Student: The target is a SchA/CurD-like domain-containing protein from Actinomycetes, and the binder is a nanobody.

The target sequence is: MQRYAITFEIRQGTQAAVRELLSGYAPPEWETADGTRLLSTSIFMKDTTVIRVIEIDGSLPSVMRHLAAQPSIQKLERELDPYLATPRDMSTPEGARAFFVSALMEHVTTRVAEPVR

The starting nanobody is: DVQLVESGGGLVQPGGSLRLSCAASGFTFSDYEVGWFRQAPGKEREFIGAIDPGGDRAFYAISEKGRFTISRDNSKNTLYLQMNSLRPEDTAVYYCAKPKGKRRIDTNTNAYWGQGTLVTVSS

Which site on the target are we looking at?

Tutor: A patch of loops and helices spanning target R11 to T14, A17, E20 and most of R78 to P87. Structures and outcomes alike are computed rather than measured, with each effect coming from a comparison of predicted interfaces. Numbering is sequential along each chain and follows no antibody scheme. Each mutant is compared with the baseline, the best design so far.

Student: What do the binder swaps R103->T and R104->G do in the CDR3 loop?

Tutor: Predicted affinity decreases. They remove two positive charges and add a flexible glycine, but neither this mutant nor the start is placed reliably on the target, so contacts cannot explain it.

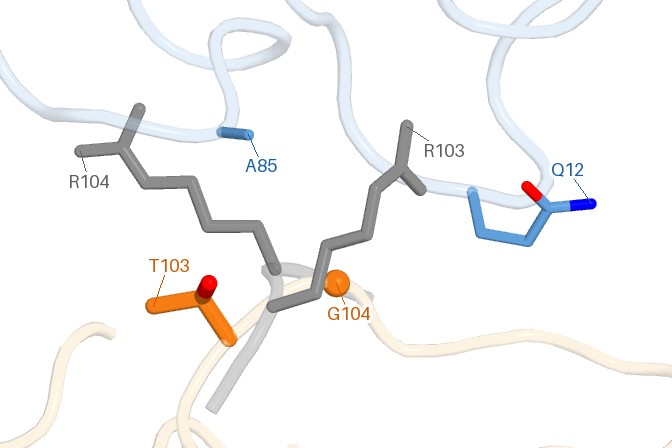
Binder swaps R103->T and R104->G are superimposed near target Q12 and A85, with old side chains gray, new ones orange and target residues blue. These views use one predicted model apiece and draw its polar contacts as dashes; the description keeps to bonds found in a majority of the models.

Student: And E33->R in CDR1, with T107->D in CDR3?

Tutor: That pair also decreases predicted affinity. One swap reverses a charge and the other adds an acid. The binding geometry is still uncertain, and their effects cannot be separated.

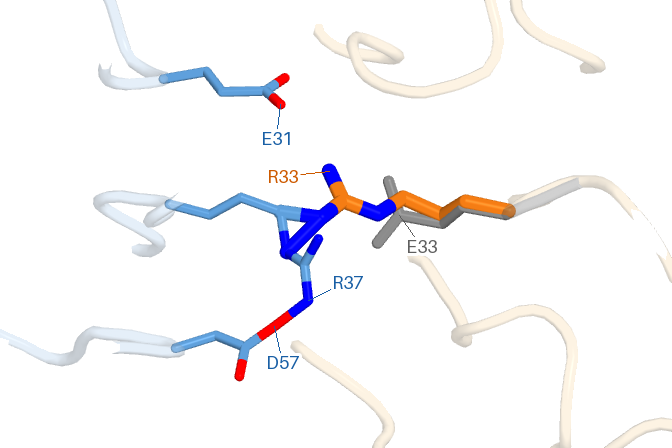
An overlay shows binder E33->R with target E31, R37 and D57.

Student: What about R104->E alone?

Tutor: Predicted affinity decreases. Positive becomes negative in the binder's CDR3, but there is no trustworthy pose to show what either side chain faces.

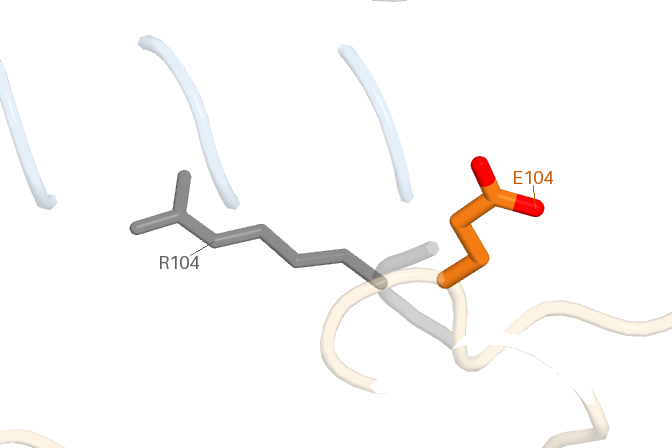
An overlay shows binder R104->E, with no target residue near enough to draw.

Student: Suppose CDR3 takes D106->L.

Tutor: The result is a decrease in predicted affinity. A small acid becomes a hydrophobic side chain, and the nanobody's placement remains unresolved.

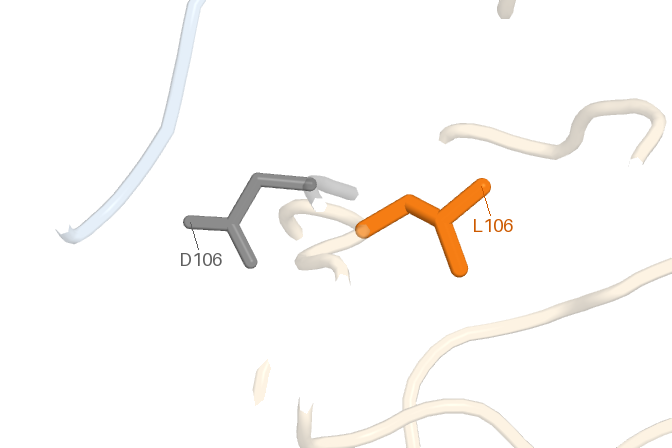
Binder D106->L appears in overlay, with no target residue within drawing range.

Student: And next door, I105->Q?

Tutor: Predicted affinity decreases here too. The binder trades a branched hydrocarbon for a polar amide, again without dependable contacts to interpret.

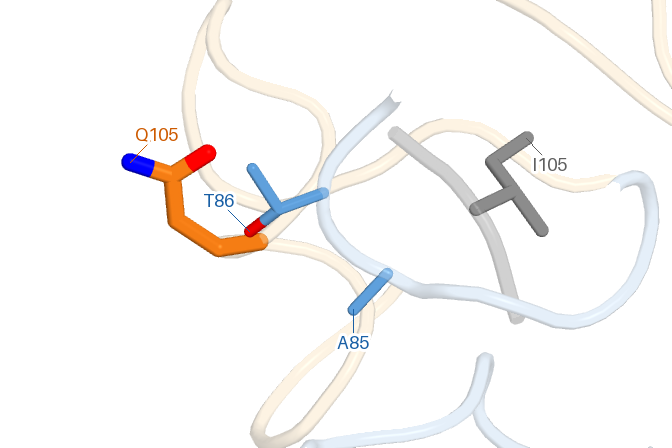
Binder I105->Q is overlaid beside target A85 and T86.

Student: How does R104->I fare?

Tutor: Predicted affinity increases, and this mutant becomes the baseline. The nanobody now takes a credible pose, with the backbone of its I104 hydrogen-bonding to target R11. That bond does not require an isoleucine side chain, so the benefit may lie in how this version of the loop arranges itself.

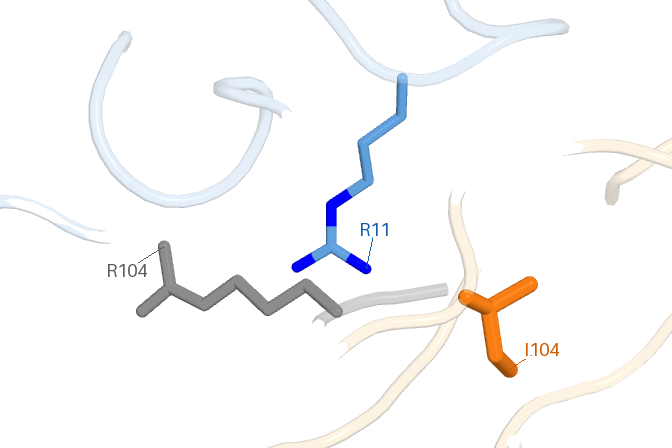
Binder R104->I is overlaid next to target R11.

Student: What happens on adding T107->L and N110->A, both in CDR3?

Tutor: Together they increase predicted affinity, and both carry forward. Binder T107 only grazes target Q12, while L107 has no lasting contact, and neither does either residue at 110. Elsewhere, binder R103 gains a hydrogen bond to the backbone of target A85, while losing one to the D81 backbone and its packing against R11 and P82. These contacts do not clearly explain the gain. An effect on loop shape is plausible, but neither swap can be credited alone.

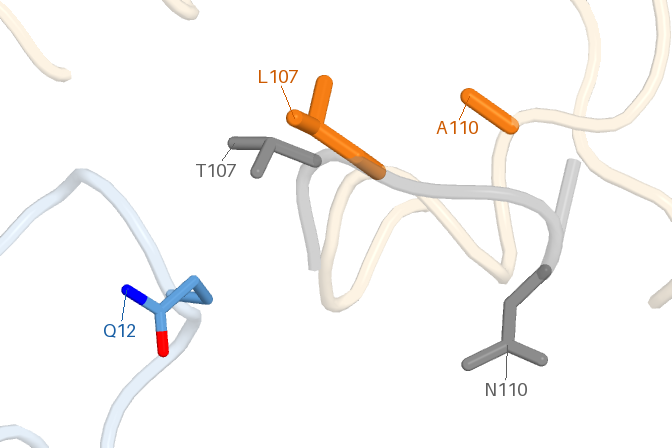
Binder T107->L and N110->A are shown with target Q12.

Student: What about R57->T in CDR2, together with I104->E?

Tutor: Predicted affinity is essentially unchanged, so the baseline stays. Binder R57 hydrogen-bonds to the backbone of target R78 and rests against P82, whereas the shorter T57 holds neither. At binder 104, the backbone bond to target R11 gives way to packing against R11 and P87.

The pose also moves. Binder F47 meets target G13, binder D106 packs against target R11, and the binder's I105 backbone bonds to that same arginine. Binder R103 leaves the like charge of target R11 but loses its bonds to the L84 and A85 backbones. Gains and losses may roughly cancel.

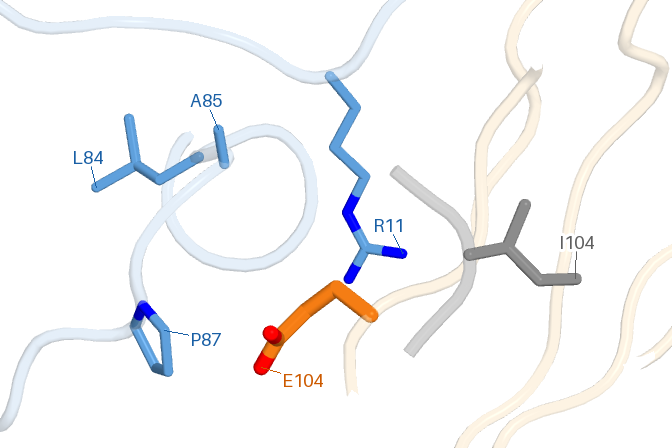
Binder I104->E is shown among target R11, L84, A85 and P87.

Student: And E33->I with I104->N?

Tutor: Predicted affinity decreases sharply. In the baseline, binder E33 forms a salt bridge with target R11, which also bonds to the binder's I104 backbone. The mutant has no reliable pose. Isoleucine cannot supply the charge pairing, a likely cost, though the asparagine may contribute too.

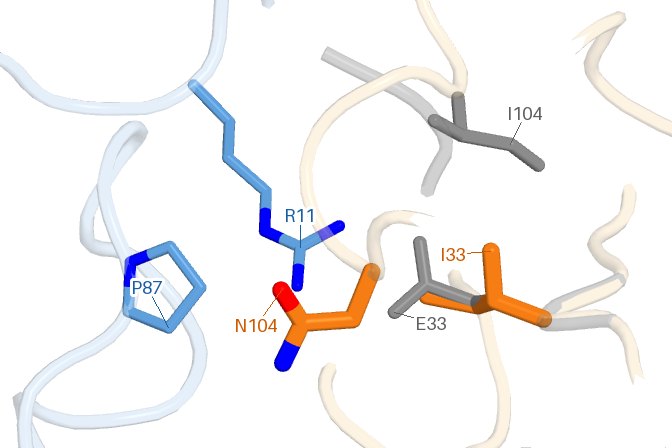
An overlay shows binder E33->I and I104->N with target R11 and P87.

Student: How about R57->K with D106->S?

Tutor: There is a large decrease in predicted affinity. The baseline has binder R57 against target R78 and P82, and binder D106 against target Q12, but the mutant cannot be placed with confidence. Lysine keeps the charge without arginine's broad hydrogen-bonding head, and serine drops the negative charge. Either could matter.

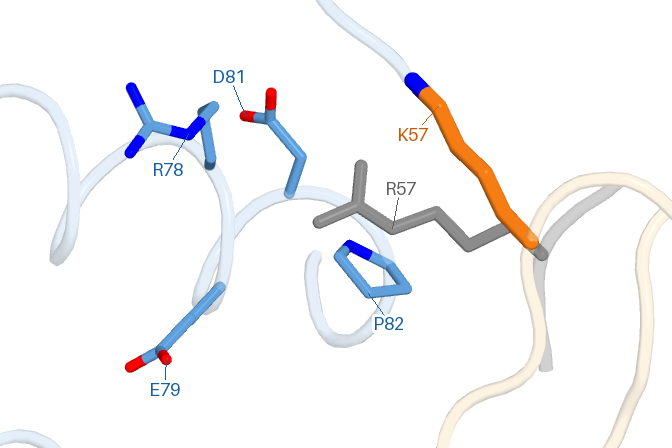
Binder R57->K is shown beside target R78, E79, D81 and P82.

Student: What does I104->L do by itself?

Tutor: It decreases predicted affinity steeply. The pose in which binder I104 bonds through its backbone to target R11 is no longer well defined. Leucine is the same size and similarly hydrophobic, but branches farther from the backbone. The loop may be sensitive to that shape, though the contacts do not show why.

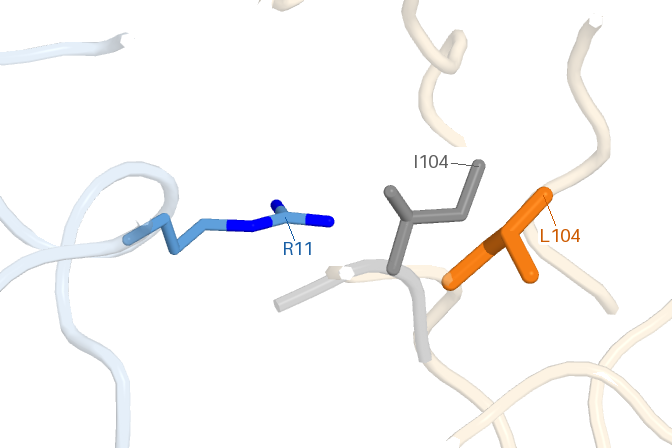
Binder I104->L is shown with target R11.

Student: And I105->N?

Tutor: Predicted affinity decreases greatly. Binder I105 makes a backbone-to-backbone hydrogen bond with target Q12 and lies against A85, while with asparagine the docking becomes uncertain. A nonpolar side chain suits alanine's methyl group and may help hold the binder's backbone in register.

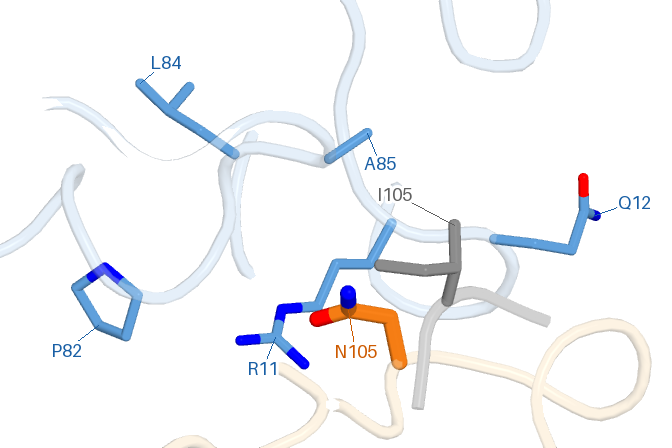
Binder I105->N is overlaid among target R11, Q12, P82, L84 and A85.

Student: What does I104->R do on this baseline?

Tutor: Predicted affinity increases, making this the new baseline. Where binder I104 offers a backbone bond to target R11, R104 packs against target R11, P82 and P87 and hydrogen-bonds to the backbones of D81 and L84. Arginine's long stem can lie along prolines while its tip donates bonds to carbonyl oxygens, which apparently outweighs the nearby positive charge of target R11.

Binder F47 also gains packing against target G13, and target R11 gains a bond to the binder's I105 backbone and packing from binder D106. Binder R103 withdraws from target R11, L84 and A85.

This restores the starting residue. Isoleucine is preferred alongside binder T107 and N110, but arginine alongside L107 and A110, so a swap's value depends on the rest of the loop.

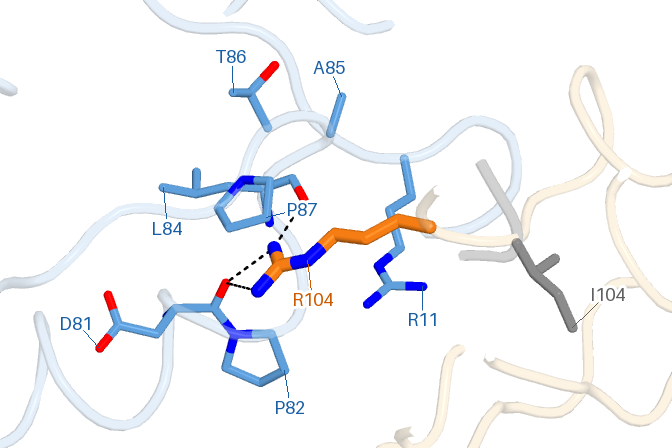
Binder I104->R is shown with target R11, D81, P82 and L84 through P87.

Student: What about I105->D?

Tutor: A large decrease in predicted affinity follows. Binder I105 now bonds through its backbone to target R11, and the mutant has no dependable placement. Glutamine, asparagine and aspartate all fare worse at this position, suggesting that the nonpolar side chain supports the loop even when the backbone makes the contact.

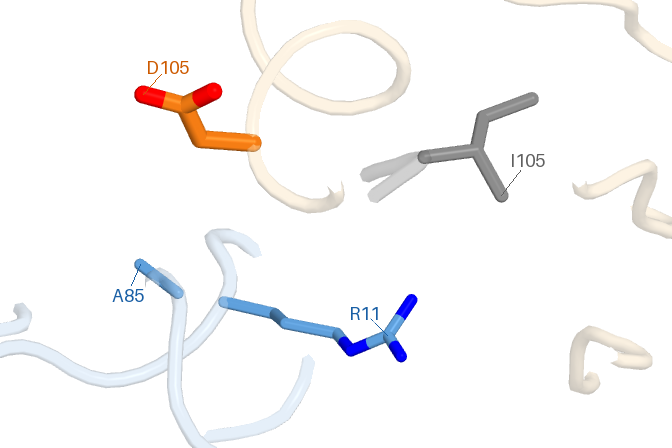
An overlay shows binder I105->D with target R11 and A85.

Student: And D106->E?

Tutor: Predicted affinity decreases sharply. Binder D106 fits against target R11 and Q12 and hydrogen-bonds to the Q12 backbone, whereas glutamate leaves the pose in doubt. The charge is the same and the side chain one carbon longer, so reach probably matters here.

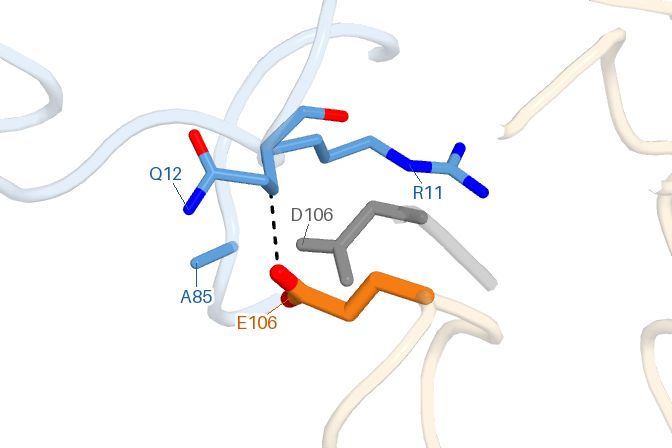
Binder D106->E is shown near target R11, Q12 and A85.

Student: How does R57->T do when paired with R104->G?

Tutor: The pair decreases predicted affinity. Binder T57 loses the arginine's hold on target R78 and P82. Binder G104 only brushes target R11, giving up the proline packing and the bonds to the D81 and L84 backbones. Both lose reach, and this mutant cannot divide the cost between them.

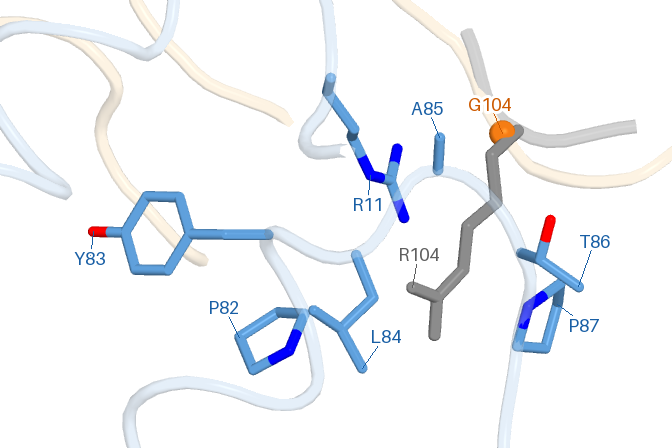
Binder R104->G is shown with target R11 and P82 through P87.

Student: What about D52->Q in CDR2, with D106->T?

Tutor: Predicted affinity decreases by a wide margin. Neither residue at binder 52 touches the target consistently. Binder T106 still packs against target R11 but loses aspartate's contacts with Q12. Binder L107 also loses the backbone-to-backbone bond it has with target Q12 in this baseline, and binder F47 parts from target G13. That points to a loosened grip on this target loop, although an indirect effect of D52->Q remains possible.

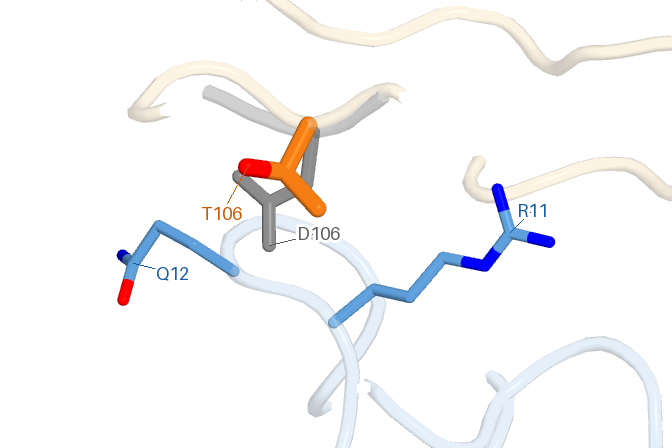
Binder D106->T is shown beside target R11 and Q12.

Student: And E33->M alone?

Tutor: Predicted affinity decreases heavily. Methionine has similar reach but no charge, so it cannot replace the salt bridge from binder E33 to target R11, and no convincing pose remains. As a lone swap, it is the clearest evidence that the acid matters.

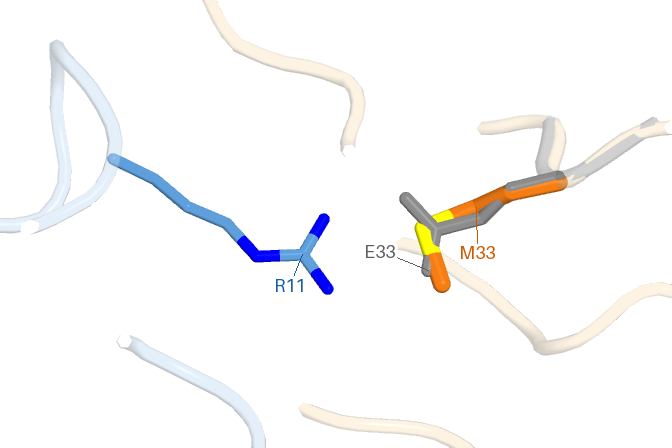
Binder E33->M is overlaid beside target R11.

Student: What does F59->N do in CDR2?

Tutor: It greatly decreases predicted affinity. Binder F59 lies against target R11, P82 and Y83, while N59 keeps only P82. An aromatic ring offers a broad face to arginine, proline and tyrosine, which a small polar amide probably cannot match.

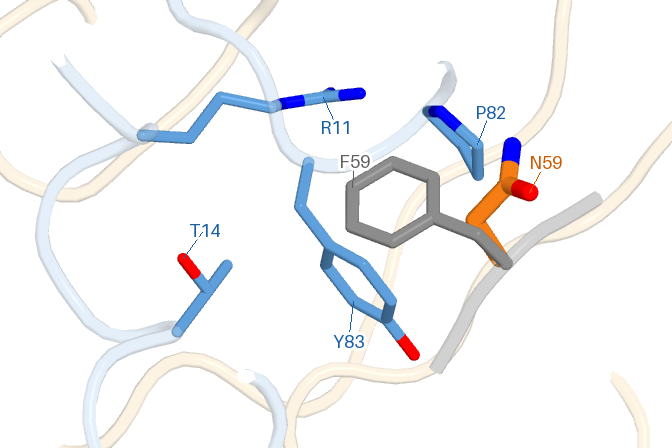
Binder F59->N is shown among target R11, T14, P82 and Y83.

Student: Which design comes out best overall?

Tutor: The one carrying T107->L and N110->A, with R104 as in the start. Its predicted affinity is far above the starting nanobody's, though the modelled interface is only moderately confident.

Its sequence is: DVQLVESGGGLVQPGGSLRLSCAASGFTFSDYEVGWFRQAPGKEREFIGAIDPGGDRAFYAISEKGRFTISRDNSKNTLYLQMNSLRPEDTAVYYCAKPKGKRRIDLNTAAYWGQGTLVTVSS

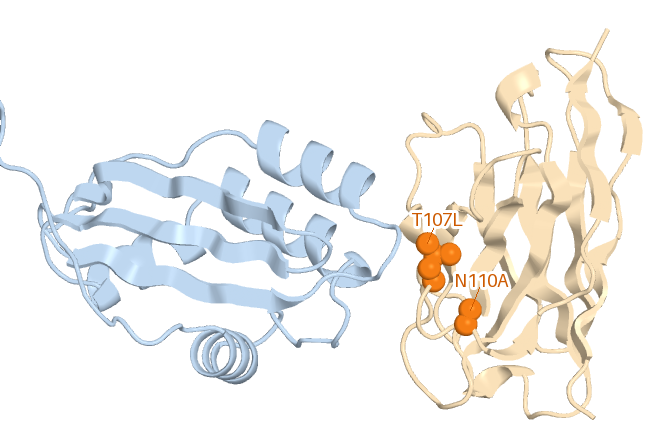
The whole complex shows the target in pale blue and the binder in pale orange, with side chains that differ from the start as orange spheres.

Student: So what does this target want from a binder?

Tutor: The predictions favor surrounding target R11 with an acid at binder 33 for the salt bridge, an aromatic ring at 59 that also covers target P82 and Y83, and a short aspartate at 106 that bonds to the target's Q12 backbone.

They also favor a CDR3 whose backbone runs along target R11 and Q12, with nonpolar isoleucine at binder 105, and leucine at 107 paired with alanine at 110. In that setting, arginine at binder 104 reaches the target's D81 and L84 backbones. Binder R57 similarly reaches target R78, though its contribution is never isolated. Around the edge, binder F47 and A61 lie on target T14, the binder's Y60 backbone bonds to target Y83, and binder N108 rests against target Q12, all untested by swaps.

The predictions argue against removing the binder's charge at 33, putting a small polar residue at 59, making 105 polar, or replacing aspartate at 106. Even D106->E and I104->L carry large predicted costs, so similar chemistry is no guarantee of fit in this loop.